Scientist: The target is a four helix bundle protein: MSKYKYDIENRLINFSVNVILVSGNLNGSFASQHLAKQLIRSTTSAALNYGEAQSAESPRDFLHKMRLCLKELRESLVNLKIQKGAELIENFKKLDELLEENNQLIAIFVTSIRTSEQKNK

The starting nanobody, numbered sequentially along its chain, is: EVQLVESGGGLVKPGGSLRLSCAASGFTVSDYTMAWFRQAPGKEREFVSAIFRNGNTFYVDSVKGRFTISRDNAKNSLYLQMNSLRAEDTAVYYCAASGSVAGDIFEMEYWGQGTLVTVSS

Co-folded model of the target and the binder:
């Protein structure tokens, strides 16, 4: 059984769920709807790529899929920052919670990738 | 002046347990991301575990389920409970702190001097 299952996978799923929930309350401008669609795509793609990484057949394939997760998480962070700066999400507490979780997930993936790269030396 | 002072290292048999402590001064541990790193002889320093400002934790796979990171805000201290110790856990363990949860990596601003853990028959 994979040791990643309960910590990282659940956090990515919950992050995606929380993004969807905050996006379901948009009344909106074209910018608001456009950014929400892109945000949902990025966060769900991160979760799905991580699920595929659990089935990776080599350390190199695993790292590739982990780097895809990181790319999507960085895209979602920028999206959230844009929405914050443009005041598109009125629930400031939930938005700040999403930003904090996004930052933590990025740090986790950077660290996991770096650790795996060091083991291959 | 910021200081991190580790203690609790020592010699222990495989399967044994140790609890490392890190006393912090000059800042409040709950305002920072706190982490443990380790460096085995002849190897690069590697990440072990972190506790984020909001209390979320993260562990490298090799210690997950065996090590527990925690903090005590009243004592302004960070802990690492290490159970089921193995020879490969032998290393100098460092306490580290960063005031930023940057999206890229853990950029640890402050480091302790280290405490030696030796796991040997």
């Amino acid at each position: 059984m994979s040791k990643y299952k309960y910590d990282i996978e659940n956090r990515l799923i919950n992050f995606s769920v929380n993004v969807i929930l905050v996006s379901g309350n948009l009344n909106g401008s074209f910018a608001s709807q456009h950014l929400a669609k892109q945000l949902i795509r990025s966060t769900t793609s991160a979760a799905l790529n991580y699920g595929e990484a659990q089935s990776a057949e080599s350390p190199r394939d695993f790292l590739h899929k982990m780097r895809l997760c990181l790319k999507e998480l960085r895209e979602s962070l920028v999206n959230l920052k844009i929405q914050k700066g443009a005041e598109l999400i009125e629930n400031f507490k939930k938005l700040d919670e999403l930003l904090e979780e996004n930052n933590q997930l990025i740090a986790i993936f950077v660290t996991s990738i770096r650790t795996s790269e060091q083991k291959n030396k | 002046e910021v200081q991190l002072v580790e203690s609790g290292g020592g010699l222990v048999k495989p399967g044994g347990s140790l609890r490392l402590s890190c006393a912090a001064s000059g800042f409040t541990v709950s305002d920072y991301t706190m982490a443990w790193f380790r460096q085995a002889p002849g190897k690069e320093r590697e990440f072990v575990s972190a506790i984020f400002r909001n209390g979320n934790t993260f562990y490298v796979d090799s210690v997950k389920g065996r090590f527990t990171i925690s903090r005590d805000n009243a004592k302004n201290s960070l802990y690492l409970q290490m159970n089921s110790l193995r020879a490969e856990d032998t290393a100098v363990y460092y306490c580290a702190a960063s005031g930023s949860v940057a999206g890229d990596i853990f950029e640890m601003e402050y480091w302790g001097q280290g405490t030696l853990v030796t796991v040997s028959s």

Colleague: Every structure and binding outcome here comes from prediction rather than measurement.

Scientist: If the binder's F52T substitution were made, would binding suffer?

Colleague: Yes, predicted binding suffers badly. F52, in CDR2, rests against target Q104, and with threonine the binder cannot be placed reliably. A small polar side chain probably cannot replace the ring's broad surface.

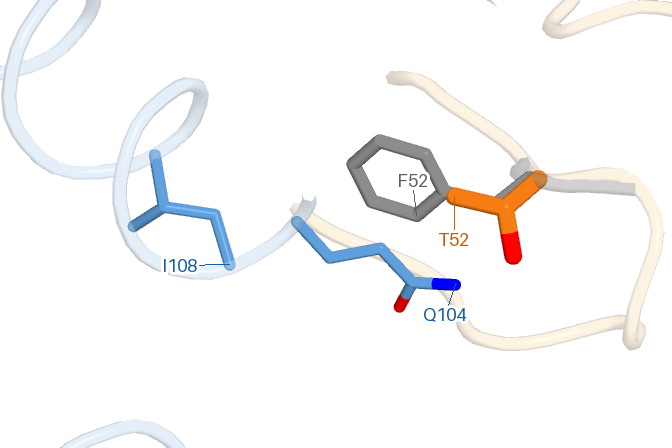
F52T is overlaid on the earlier pose, with the old side chain gray, the new one orange, and target Q104 and I108 blue. Dashes in these pictures mark polar contacts in a single prediction; the text goes by what most predictions agree on, which may be fewer bonds.

Scientist: How does F52G bind compared with the starting design?

Colleague: It is predicted to bind far more weakly. Glycine removes the side chain that meets target Q104, and again no dependable pose emerges. The starting design remains the template, the design each step builds on.

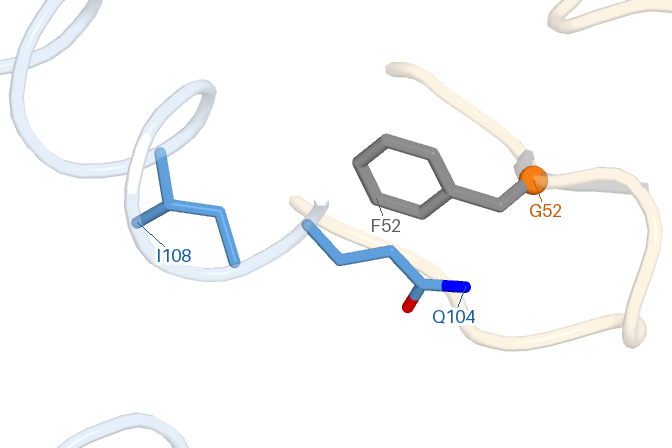
F52G is overlaid on the earlier pose beside target Q104 and I108.

Scientist: Which way does F106N, in CDR3, shift affinity?

Colleague: Upward; predicted affinity rises. Phenylalanine lies against target T111, whereas asparagine hydrogen bonds to target T111 and the A107 backbone and touches V110. The pose shifts, bringing binder F52 onto target I108 and binder I105 onto target T111. A smaller polar residue may let the loop settle better. This becomes the template.

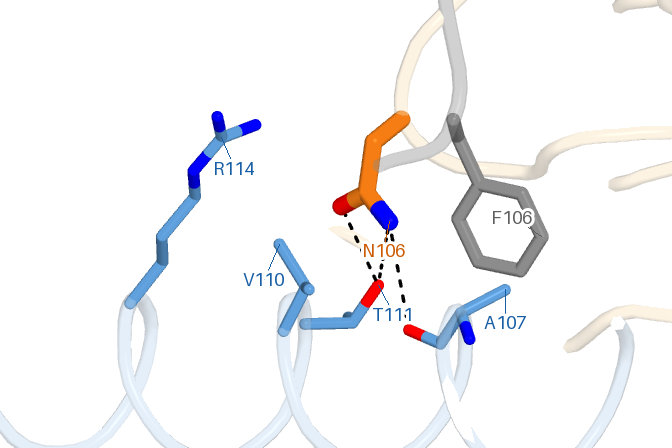
F106N is shown with target A107, V110, T111 and R114.

Scientist: Is a variant with F58Y, N106F and M108Q predicted to bind more strongly?

Colleague: No, it appears weaker. In CDR2, Y58 trades target I8 for Y4 and hydrogen bonds to target S112. F106 gives up the asparagine's hydrogen bonds and leans on target R114, while binder position 108 makes no lasting contact either way. Undoing the previous step is a plausible cause, though it is not isolated here.

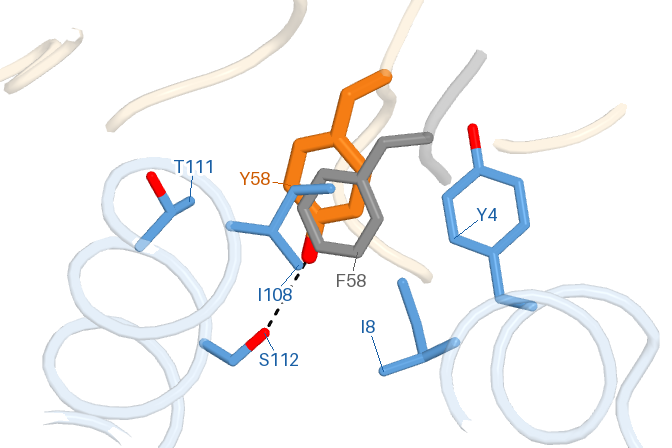
F58Y is shown with target Y4, I8, I108, T111 and S112.

Scientist: Does I105L leave binding better or worse?

Colleague: Better, by prediction. Leucine keeps this CDR3 position against target A107 and T111, and its backbone gains a hydrogen bond to T111. Binder V101 now meets target N103, and binder D104 touches target V110 and forms a salt bridge with R114, although binder N106 loses its earlier contacts. Moving the side chain's branch away from the backbone may help reseat the loop. I105L joins the template.

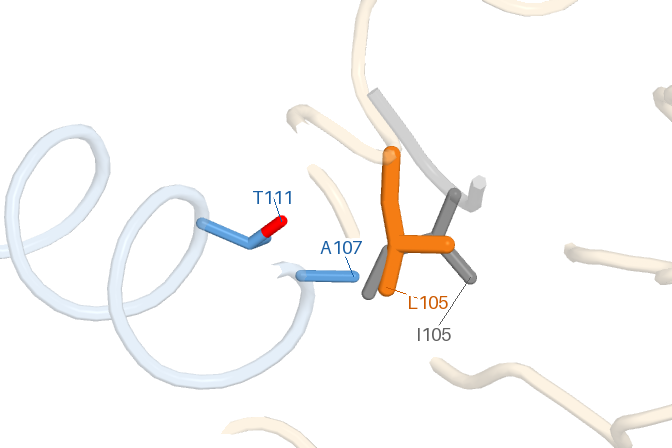
I105L is shown with target A107 and T111.

Scientist: Would binding suffer with F52H, R53Y and L105W together?

Colleague: Yes, predicted binding suffers severely, with no reliable pose. In the template, F52 covers target Q104 and I108, R53 pairs with target E100, and L105 sits against target A107 and T111. A more polar ring, a lost charge or the tryptophan's bulk could each contribute.

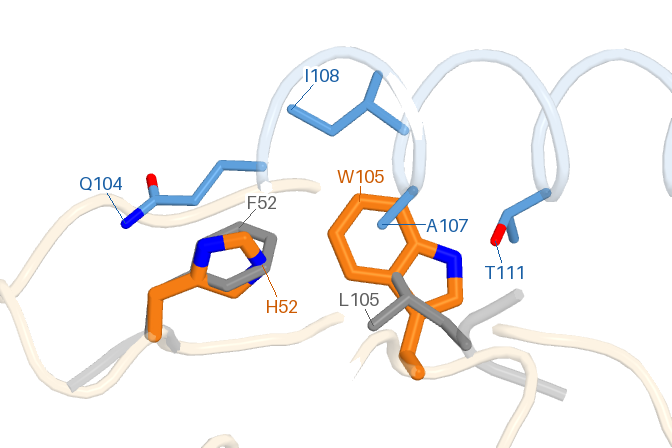
L105W and F52H are overlaid on the earlier pose near target Q104, A107, I108 and T111.

Scientist: Describe how a variant with N56I, F58Y and G103S compares with the template.

Colleague: It is expected to bind much more weakly. In CDR2, I56 still touches target R11 but cannot keep the hydrogen bond to target Q104. Y58 loses target I8 and bonds to S112, while S103, like glycine, only grazes the target. These contacts do not single out a cause for so large a drop.

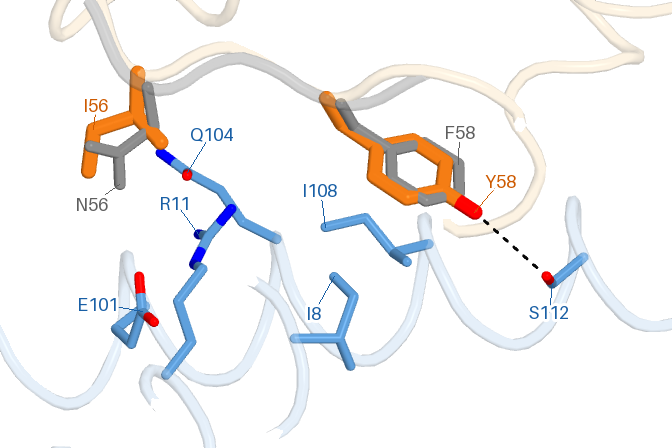
F58Y and N56I are shown with target I8, R11, E101, Q104, I108 and S112.

Scientist: In which direction do S98A, A102P and G103E move affinity?

Colleague: Upward; computed affinity rises, and all three CDR3 substitutions enter the template. E103 forms a salt bridge with target R74, beyond glycine's reach. P102 brushes target A107 as alanine does, and position 98 has no steady contact before or after. The charge pair may help, or proline may stiffen the loop, but neither effect is isolated.

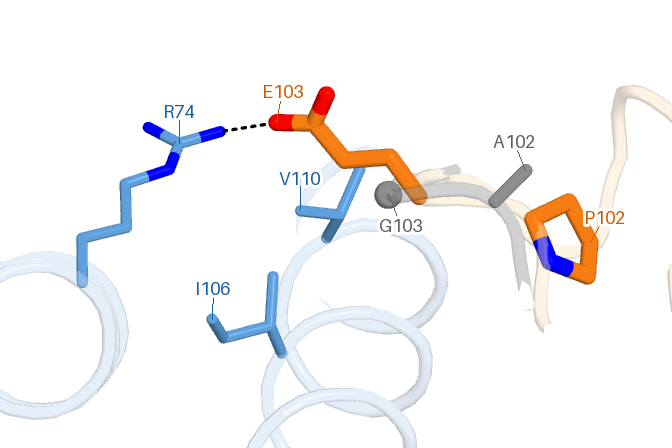
G103E and A102P are shown with target R74, I106 and V110.

Scientist: Is F58Y alone predicted to strengthen binding?

Colleague: No, it appears comparable. The ring stays against target I8 and I108, and the hydroxyl adds a hydrogen bond to target S112. That bond may only repay the cost of taking the hydroxyl out of water. The template keeps F58.

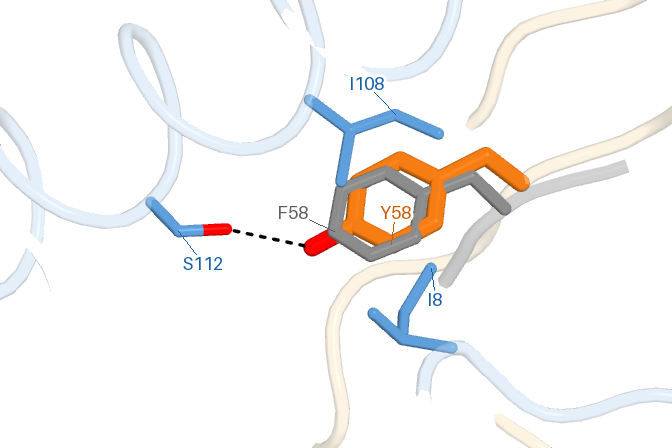
F58Y is shown with target I8, I108 and S112.

Scientist: Is binding better or worse with N54D, in CDR2?

Colleague: Neither; modelled binding looks about equal. Aspartate preserves the hydrogen bond to target Q104 but puts a negative charge near target E101, at no evident net cost. The template keeps N54.

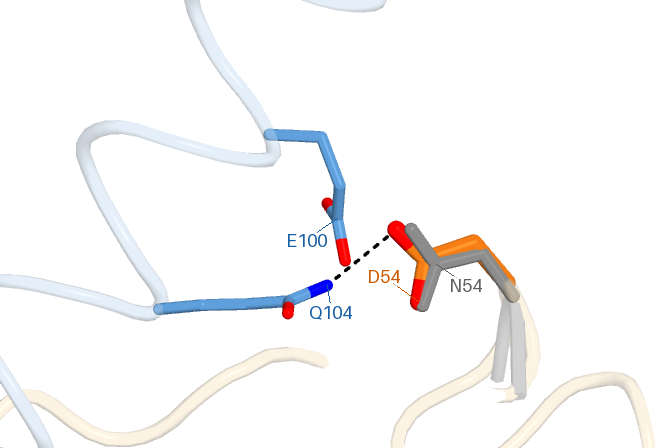
N54D is shown with target E100 and Q104.

Scientist: If R53L, Y59P and V101I were made, would binding suffer?

Colleague: No, it is predicted to hold steady. L53 loses the salt bridge to target E100, and P59 loses a glancing contact with target Y4. I101 lies against target N103 and Q104 as valine does, and binder F58 gains target T111. The salt bridge seems dispensable, unless the other changes compensate. The template stays.

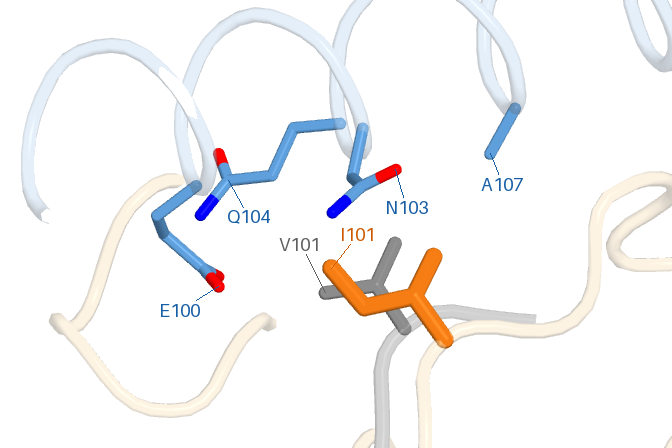
V101I is shown with target E100, N103, Q104 and A107.

Scientist: How does F58L bind compared with the template?

Colleague: More weakly, in the prediction. Leucine keeps target I108 but exchanges I8 for Y4. Its neighbours also loosen: binder F52 loses target I108, and binder N56 loses target R11. Since tyrosine alone is tolerated, a ring of that size probably helps seat CDR2.

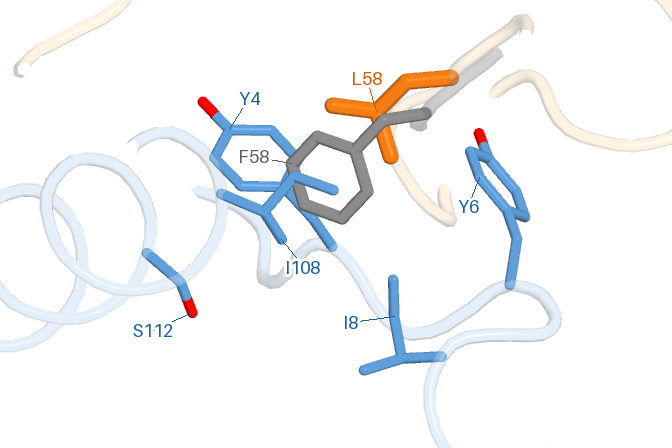
F58L is shown with target Y4, Y6, I8, I108 and S112.

Scientist: Predict which way T57V shifts affinity.

Colleague: Neither way; predicted affinity is about unchanged. This CDR2 threonine skims target R11, while the similarly shaped but nonpolar valine rests on target Y6. That contact seems to add little, and T57 stays.

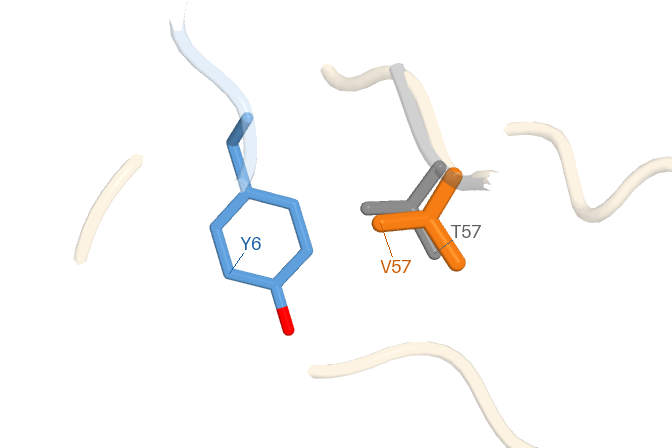
T57V is shown with target Y6.

Scientist: Is the N56L variant predicted to bind more strongly?

Colleague: No, it looks similar, so N56 stays. Leucine remains against target R11 but gives up hydrogen bonds to target E101 and Q104. Those bonds appear optional, which cautions against blaming the earlier drop involving N56I on a lost hydrogen bond alone.

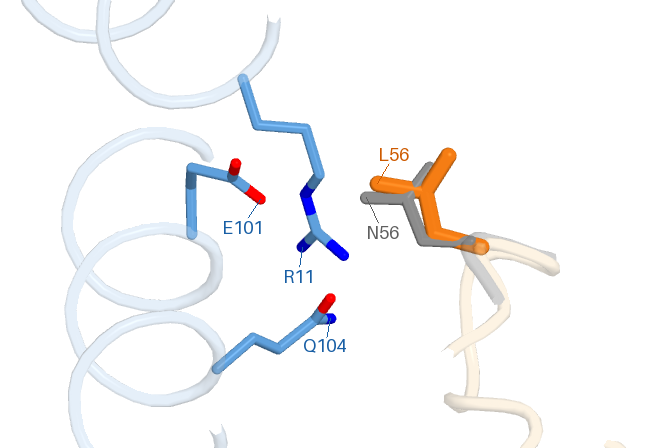
N56L is shown with target R11, E101 and Q104.

Scientist: Do R53Q, Y59R and E103L leave binding better or worse?

Colleague: Worse, as modelled. Q53 and L103 lose the salt bridges to target E100 and R74 respectively, leaving only faint contacts. R59 lies against target Y4 and hydrogen bonds to it. Losing both charge pairs may outweigh that gain, but the three effects cannot be separated.

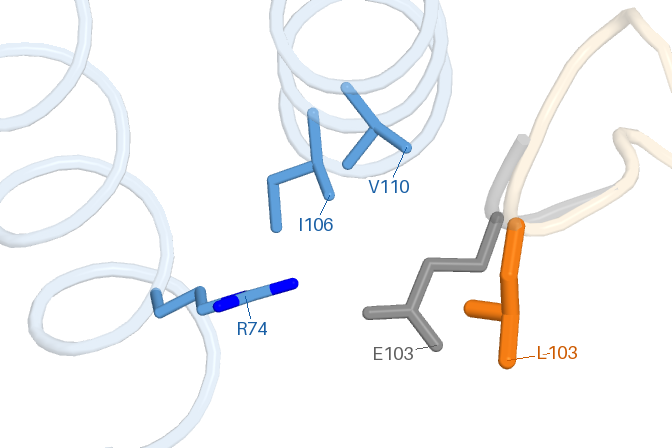
E103L is shown with target R74, I106 and V110.

Scientist: Would binding suffer with E103R alone?

Colleague: No, it is expected to hold steady. Arginine loses the salt bridge to target R74 and only grazes target I106, A107 and V110. Tolerating a charge reversal suggests that this bridge is not essential and may not explain the gain when E103 arrives with A98 and P102. The template keeps E103.

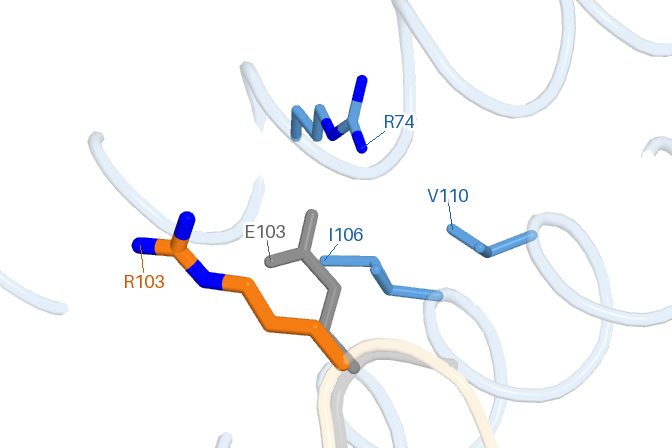
E103R is shown with target R74, I106 and V110.

Scientist: Describe binding with F52Y, F58W and Y59E relative to the template.

Colleague: It is predicted to be far weaker. Y52 keeps target Q104 but loses I108, W58 trades target I8 for T111, and E59 loses the light touch on target Y4. The pose shifts, and binder N56 leaves target R11. The larger rings may fit poorly together, though the new charge could also matter.

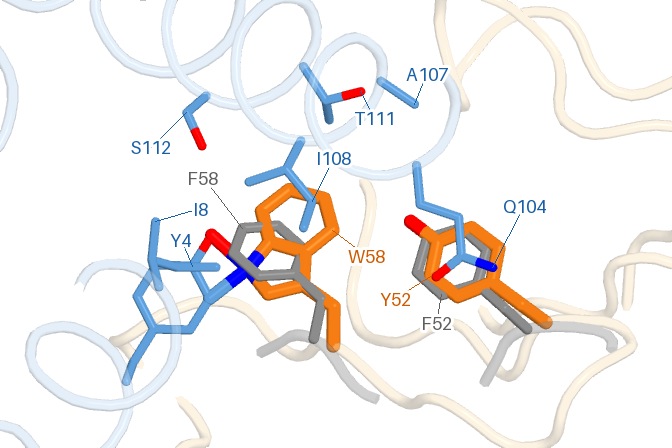
F58W and F52Y are shown with target Y4, I8, Q104, A107, I108, T111 and S112.

Scientist: Which design is best overall?

Colleague: The template carrying S98A, A102P, G103E, I105L and F106N, all in CDR3. It is predicted to bind far better than the start, with a confidently modelled interface. Its sequence is: EVQLVESGGGLVKPGGSLRLSCAASGFTVSDYTMAWFRQAPGKEREFVSAIFRNGNTFYVDSVKGRFTISRDNAKNSLYLQMNSLRAEDTAVYYCAAAGSVPEDLNEMEYWGQGTLVTVSS

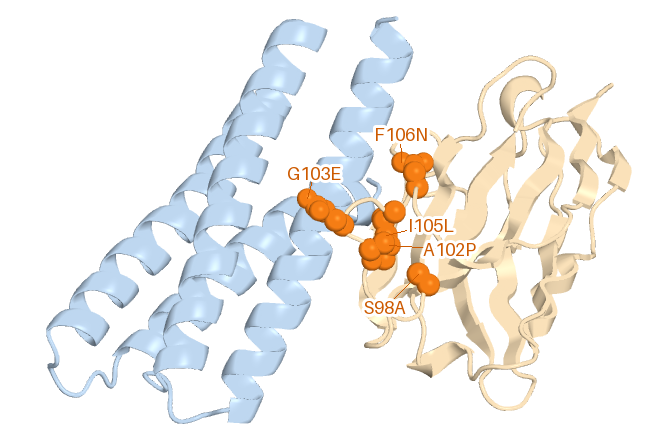
The final complex shows the target in pale blue, the binder in pale orange, and side chains that differ from the start as orange spheres.

Scientist: What does this target want from a binder?

Colleague: The predictions favor aromatic packing from CDR2, with phenylalanine at 52 against target Q104 and I108, and phenylalanine or tyrosine at 58 against target I8 and I108. In CDR3, they favor leucine at 105 against target A107 and T111, and asparagine over phenylalanine at 106, each supported by a single substitution. A98, P102 and E103 are favored as a group.

In the final model, binder N106 rests on target R114, which also pairs with the binder's acidic D104 and E107, though no step tests those two. Binder positions 54, 56 and 57 each tolerate an alternative, and the salt bridges from 53 and 103 appear dispensable one at a time.

The predictions argue against small residues at 52 and leucine at 58. Less certainly, because the substitutions come in groups, they also disfavor enlarging both rings together or removing both of those salt bridges at once.